# Editing a two-helix minibinder against a RimI-like acetylase

Our target is a ribosomal protein S18 acetylase RimI-like enzyme from Pseudoteredinibacter.

Here is its sequence: MPNRKVHECHLDELNEAHWSLMLMADPDREVISNYLPDCRIFSVNTNGSPIALALLLGAESAYGKKLALSEGEAELINIAVILEQQGKGLAKQLIQHCIEVGRQDGLRSLWIGTGNSSLSQLALYQKMGFRLHHIVPDYFSEYPETIIENGIECLDMLRLQLRFECEVSDVRTEN

And here is our starting binder, 63 residues long: SELEELYERSLRQFRFQYRIRLRAAGAGDNSPESREKRRRIRREMAEFWAQQFLRAAAAILAR

The two are predicted to dock like this:
């Protein structure tokens, strides 16, 4: 299917399908509304409808400064794939696109977070060049129900970072 | 089955996101206010994730 290209969306293109995707990754519409205007928005579409979405938040934005992102950094703050299309490489495709955009834009680093029990996400991000940076202990631990994933209790937020080591002018020779 | 796997994935994602939402809302203690907030949040999110599951299930069955 040759129509699986990554599309960069303008804010006024977003409809309820886009919002449903964003809400899968972040369940608070008000929180999303606070950072969404500061993000670059990338989707993968089928038949004119998004099936996967990623939001890339820059450090120079108002919300990026609130998160204490340093100059030249960005964060993949929201990534989601509709349920029936999960496990088919769409998240990888969007993350790879954001890496290429960040490299071309001269970013110093890119951030992503995941839970300590989310082993497939942790494996994917490391295979893509992200490295474990630090842990936010007990991020998930203070609520009545225990989440066990892969036989592991979900407790901590893991923060991963990809550093762009090359100067922007030399990146294009790789592809 | 594919539908059983879909249901399990949707349920895991619901439970994971529910905790994030509770943390953001400060609704983790046992006060009457927090218990009411948790009930409201759970209802809203359960409805959302049920809709995601039903759409995905319909798409699978239409194949």
């Amino acid at each position: 299917m040759p129509n699986r290209k990554v599309h960069e969306c303008h804010l006024d293109e977003l409809n309820e399908a886009h919002w449903s995707l964003m809400l899968m990754a972040d369940p608070d519409r008000e929180v999303i509304s606070n950072y969404l205007p500061d993000c670059r928005i990338f989707s993968v579409n089928t038949n004119g409808s998004p099936i996967a979405l990623a939001l890339l938040l820059g450090a120079e934005s108002a919300y990026g400064k609130k998160l204490a992102l340093s100059e030249g950094e960005a964060e993949l703050i929201n990534i989601a794939v509709i349920l029936e299309q999960q496990g088919k490489g769409l998240a990888k495709q969007l993350i790879q696109h954001c890496i290429e955009v960040g490299r071309q834009d001269g970013l110093r680093s890119l951030w992503i977070g995941t839970g300590n029990s989310s082993l497939s996400q942790l494996a994917l991000y490391q295979k893509m060049g992200f490295r474990l940076h630090h842990i936010v202990p007990d991020y998930f631990s203070e609520y009545p129900e225990t989440i066990i994933e892969n036989g592991i209790e979900c407790l901590d937020m893991l923060r991963l970072q990809l550093r762009f080591e090359c100067e922007v002018s030399d990146v294009r020779t790789e592809n | 089955s594919e539908l059983e796997e879909l249901y399990e994935r949707s349920l895991r994602q619901f439970r994971f996101q529910y905790r994030i939402r509770l943390r953001a809302a400060g609704a983790g203690d046992n006060s009457p206010e927090s218990r009411e907030k948790r009930r409201r949040i759970r209802r809203e999110m359960a409805e959302f994730w049920a809709q995601q599951f039903l759409r995905a299930a319909a798409a699978i069955l239409a194949r």

The site combines helices and loops. Binder helix 1 runs past target L83, Q86 and P27 and along a loop carrying Y139, F140, Y143 and E145. Binder helix 2 rests on target S20, L23, M24, L83 and E84.

A script chooses the edits, and each step starts from the best design so far, the current lead. Every structure and every effect on binding comes from a model's prediction, with nothing measured.

## Step 1: A58->R

We begin with A58->R in helix 2, and computed binding goes up. Neither side chain holds a steady contact with the target, and binder S10 loosens against target L83, so the contacts don't explain the gain. This becomes the current lead.

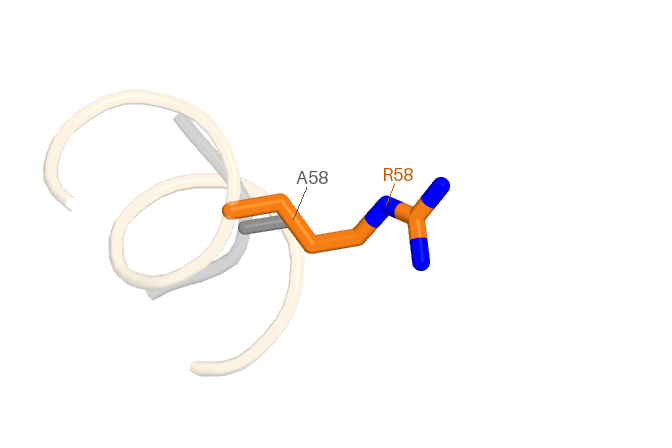
Here is A58->R, with the old side chain gray and the new one orange; target residues, blue in close-ups, are too distant to appear. Dashes in these pictures mark polar contacts in a single prediction; only those that persist from model to model count as bonds in the text.

## Step 2: S10->T and F16->R

Together, S10->T and F16->R in helix 1 are predicted to be very harmful. Binder S10 only grazes target L83, but F16 sits against target F140, I147 and C154. The variant cannot be placed reliably. A charge in that hydrophobic patch is a plausible cause, though we can't separate the edits. We keep neither.

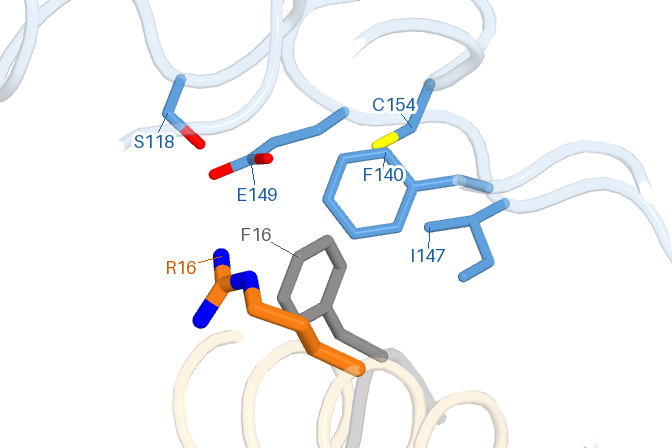
F16->R is laid onto the earlier pose, near target F140, I147 and C154.

## Step 3: L6->I, R23->Y and R55->K

With L6->I, R23->Y and R55->K, computed binding goes down. In helix 1, I6 keeps target L83 and adds E84, while Y23 keeps target Y143 but loses arginine's packing and backbone hydrogen bond with Y139. Position 55 in helix 2 makes little contact either way. Losing Y139 may be the cost, and the current lead stays.

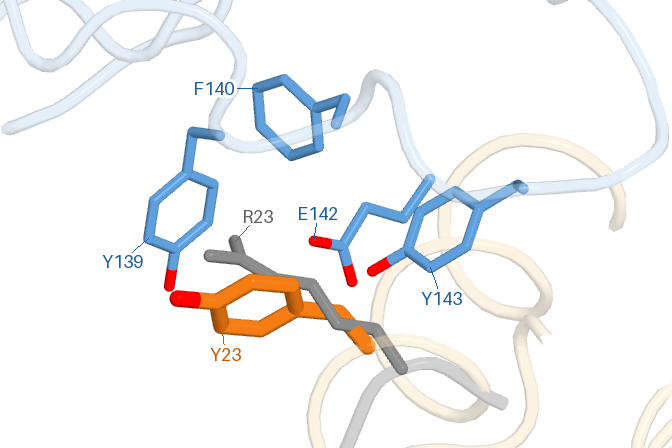
R23->Y appears beside target Y139, F140, E142 and Y143.

## Step 4: R19->Y

R19->Y, alone in helix 1, sends computed binding sharply down. The arginine hydrogen-bonds to the backbone of target F140 and E145 and lies against F140, Y143 and I147. With tyrosine, no dependable pose emerges, perhaps because a rigid ring fits this loop poorly. We discard it.

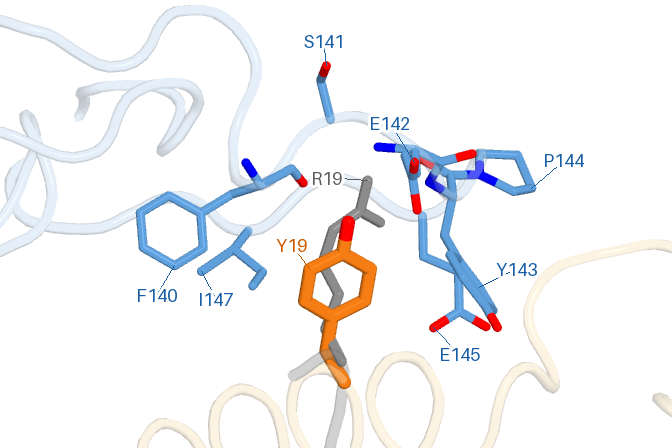
R19->Y is overlaid on the earlier pose, among target F140, Y143, E145 and I147.

## Step 5: R19->N and A24->R

The pair R19->N and A24->R, both in helix 1, is predicted to be helpful. Binder N19 gives up target F140 but keeps Y143, I147 and the hydrogen bond to E145's backbone. Where alanine hardly reached target D28, R24 forms a salt bridge with D26 and rests against D28 and V31. A long, positive side chain seems suited to this acidic patch, although either edit could contribute. Both go forward.

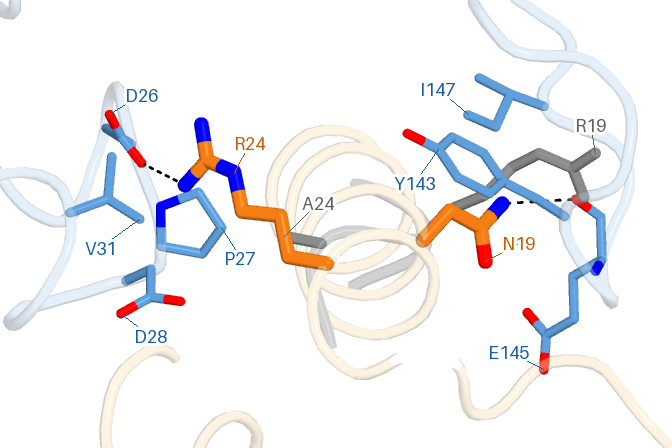
R19->N and A24->R are shown with target D26, D28, V31, Y143 and E145.

## Step 6: Q52->L

Now we try Q52->L in helix 2, and computed binding goes far down. The glutamine only brushes target S20, M24 and L83, yet the variant has no trustworthy placement. Such light contacts don't explain the drop. The current lead stands.

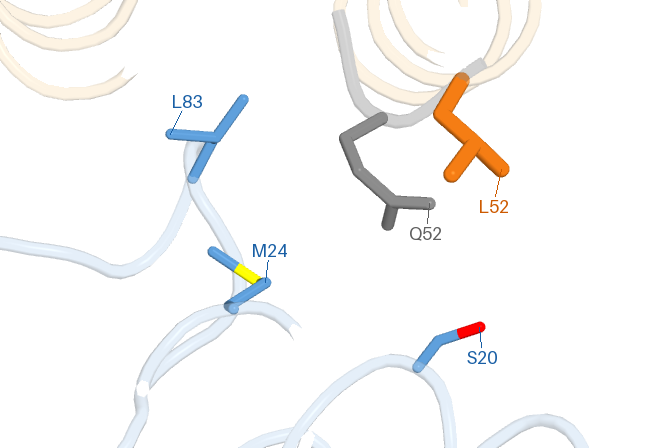
Q52->L is set onto the earlier pose, beside target S20, M24 and L83.

## Step 7: R15->K

R15->K in helix 1 is predicted to be harmless, leaving computed binding about level. The salt bridge to target E145 gives way to a faint touch on E145 and I147, and binder I60 leaves target E84. That bridge appears dispensable, but without a gain we don't adopt the edit.

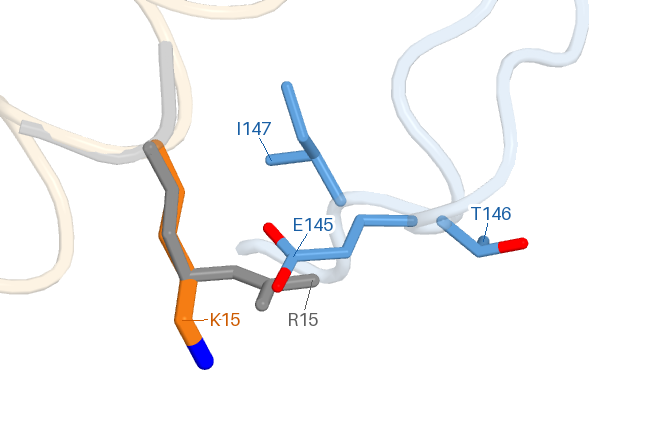
R15->K sits alongside target E145, T146 and I147.

## Step 8: Q13->F and Q52->F

With Q13->F and Q52->F, one in each helix, computed binding goes down steeply. Binder Q13 hydrogen-bonds to target Q86, which a phenylalanine side chain cannot do, while Q52 makes only glancing contact. With no reliable pose, we can't tell which ring is responsible. Both are dropped.

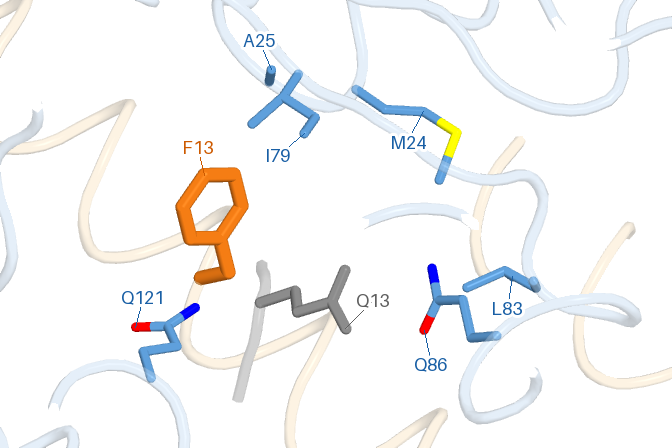
Q13->F is drawn with target residues including M24, L83 and Q86.

## Step 9: R15->K, Q17->N and L22->V

We combine R15->K, Q17->N and L22->V in helix 1, and computed binding goes up. Binder K15 trades the salt bridge for packing against target E145 and I147. N17 keeps target P27 and the backbone hydrogen bond to M24, losing the one to A25, and V22 still meets target P144.

Elsewhere, binder R12 gains target E149 and binder W49 gains target L83, while binder N19 loses target I147. Shorter side chains may let the helix settle differently. Since R15->K alone changed little, the gain probably needs at least one of its companions. This is our new current lead.

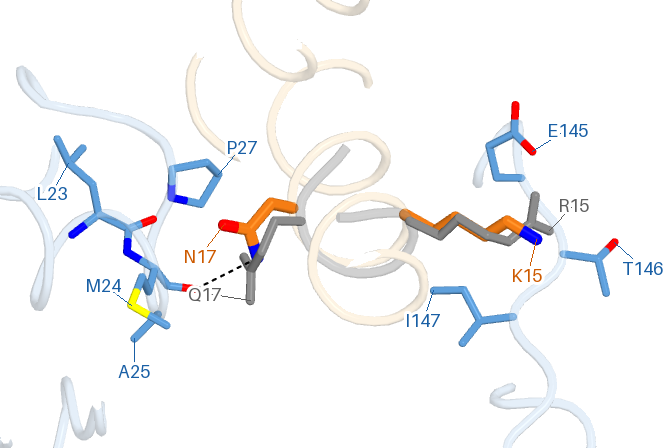
Q17->N and R15->K appear with target M24, A25, P27, E145 and I147.

## Step 10: Y18->H, R21->H and R23->M

The helix 1 edits Y18->H, R21->H and R23->M are predicted to be strongly harmful. H18 loses tyrosine's contacts with target P144 and E145. H21 still meets target P27 and D28, while M23 keeps Y143 but exchanges Y139 for E142. Binder R55 also loses a salt bridge to target E84. These losses may add up, and we keep the current lead.

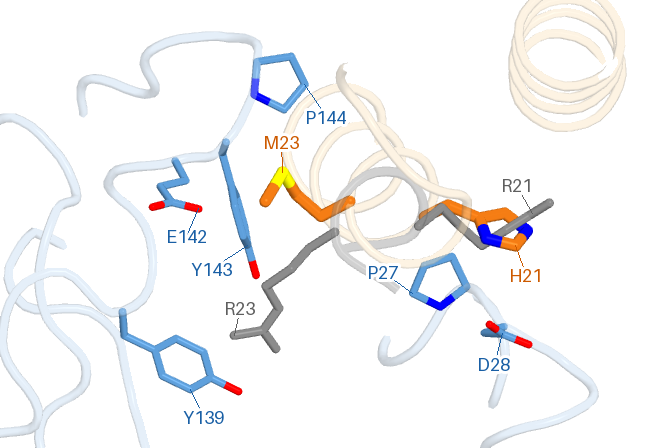
R23->M and R21->H are shown near target P27, D28, Y139, E142 and Y143.

## Step 11: N17->H, N19->Q and F53->V

After N17->H, N19->Q and F53->V, computed binding goes a long way down. In helix 1, H17 adds contacts with target M24 and A25, while Q19 keeps the E145 backbone bond but shifts its packing from Y143, P144 and E145 to I147. Position 53 in helix 2 still just skims target L83. Binder I20 gains target F140, but binder R12, K15 and F16 each lose contact along that loop, so a looser fit there may be the problem. We reject the set.

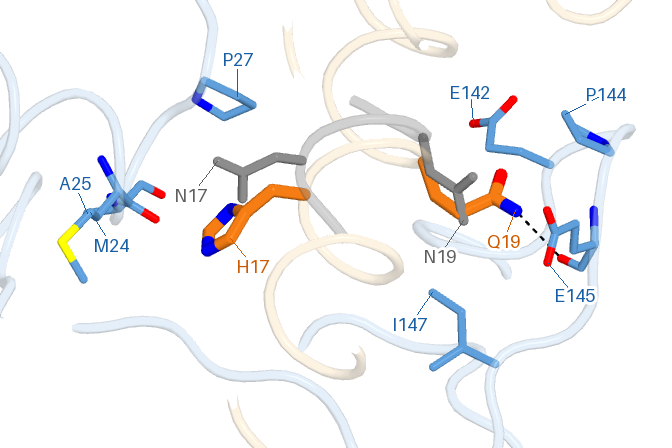
N17->H and N19->Q are drawn with target M24, A25, P27, E145 and I147.

## Step 12: R23->A and A56->D

Pairing R23->A with A56->D is predicted to be severely harmful, and the binder finds no convincing pose. In helix 1, we remove the side chain lying against target Y139 and Y143. In helix 2, we put an acid where alanine nestled against target L83 and E84, possibly repelling the glutamate. Either could matter, and neither is kept.

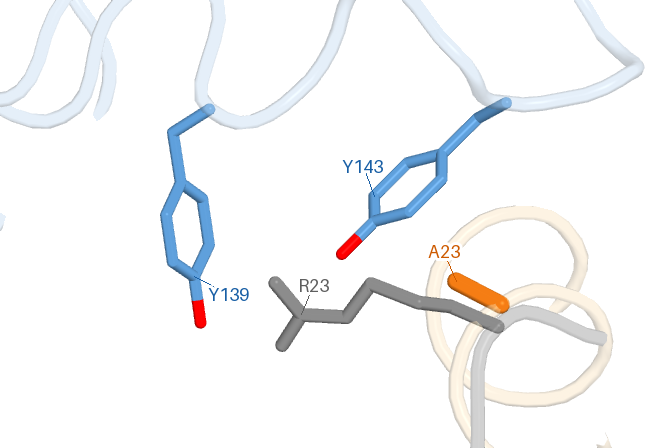
R23->A is superimposed on the earlier pose, next to target Y139 and Y143.

## Step 13: N19->E and R24->I

N19->E and R24->I in helix 1 take computed binding far down. The pose is uncertain, so we reason from the old contacts. Glutamate would bring negative charge beside target E145, and isoleucine cannot keep the salt bridge to target D26. Both seem ill suited to an acidic surface, and we leave them behind.

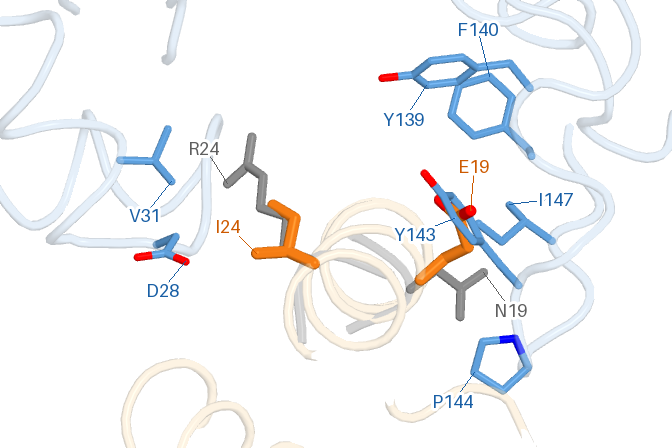
N19->E and R24->I are laid onto the earlier pose, near target D28, V31, Y143 and P144.

## Step 14: R23->K and Q52->N

The combination of R23->K and Q52->N is predicted to be harmful. In helix 1, lysine retains the charge and the contact with target Y143 but loses Y139. In helix 2, N52 touches as lightly as glutamine did. This hints that charge alone isn't enough at position 23. The current lead is unchanged.

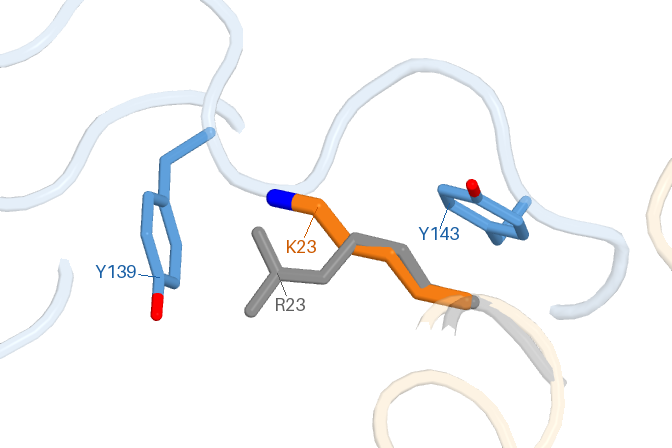
R23->K appears against target Y139 and Y143.

## Step 15: N17->H and R42->L

Next come N17->H and R42->L, and computed binding goes down heavily. H17 in helix 1 adds packing against target M24 and A25, while L42 in helix 2 loses the salt bridge to target E145 and makes no lasting contact. The missing bridge, the bulkier histidine or both may be responsible. We keep neither edit.

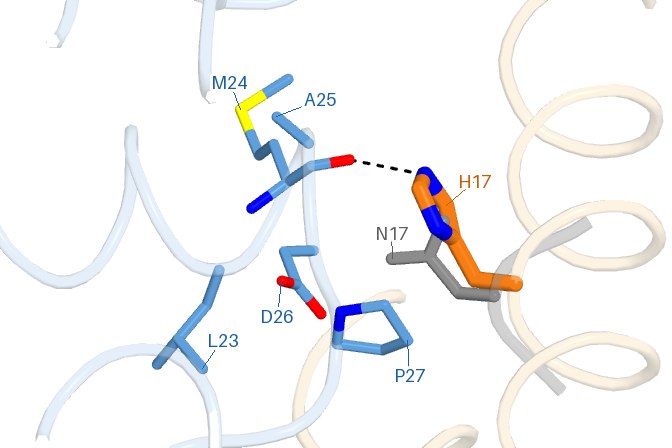
N17->H is shown beside target M24, A25 and P27.

## Step 16: R12->V and Q52->L

With R12->V and Q52->L, computed binding goes up. V12 in helix 1 meets target E149, as arginine did, and L52 in helix 2 now settles against target M24, a reasonable hydrophobic pairing. Remember that Q52->L alone was predicted to be very harmful in step 6. Its effect apparently depends on context, perhaps V12 or the edits from step 9. We carry both forward.

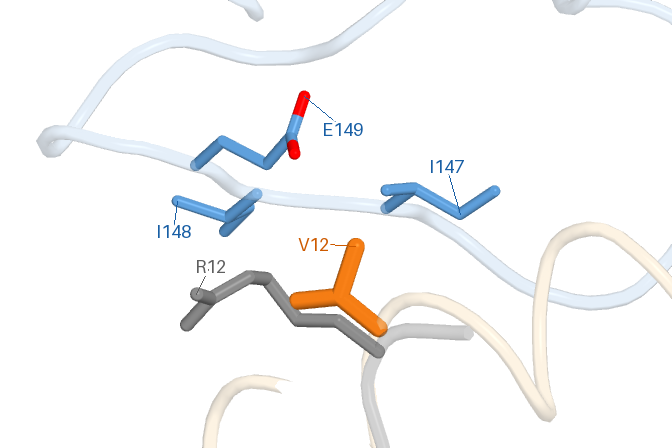
R12->V is drawn next to target I147, I148 and E149.

## What the predictions favor

That last design is our overall best, with computed binding far above the start. It carries R12->V, R15->K, Q17->N, R19->N, L22->V, A24->R, Q52->L and A58->R.

Here is its sequence: SELEELYERSLVQFKFNYNIRVRRAGAGDNSPESREKRRRIRREMAEFWAQLFLRAARAILAR

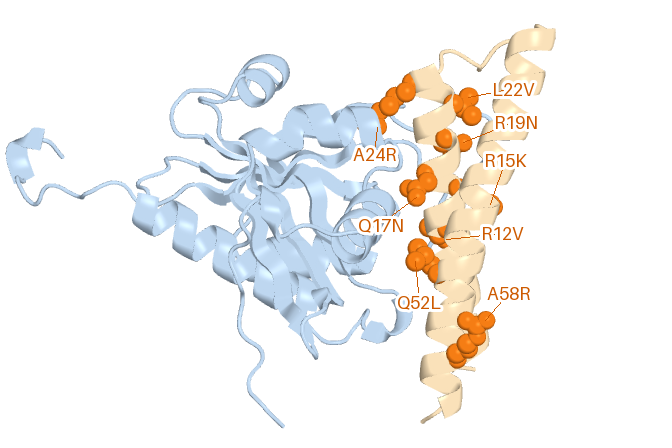
The whole complex shows the target in pale blue, the binder in pale orange and the changed side chains as orange spheres.

So what does this target want? The predictions favor hydrophobic support: binder F16 against target F140, I147 and C154, binder F48 and W49 around target M24, and a small A56 beside target L83 and E84. They favor asparagines at binder positions 17 and 19, bonding to the target's backbone. And they favor arginines at 23, reaching target Y139, E142 and Y143, and at 24 and 42, pairing with target D26 and E145.

They argue against tyrosine at binder position 19 and, less certainly because those edits came in groups, against charge at 16, histidine at 17, acids at 19 or 56, and replacing those arginines. Leucine at 52 is favored only in some company, so judge it with the rest of the sequence.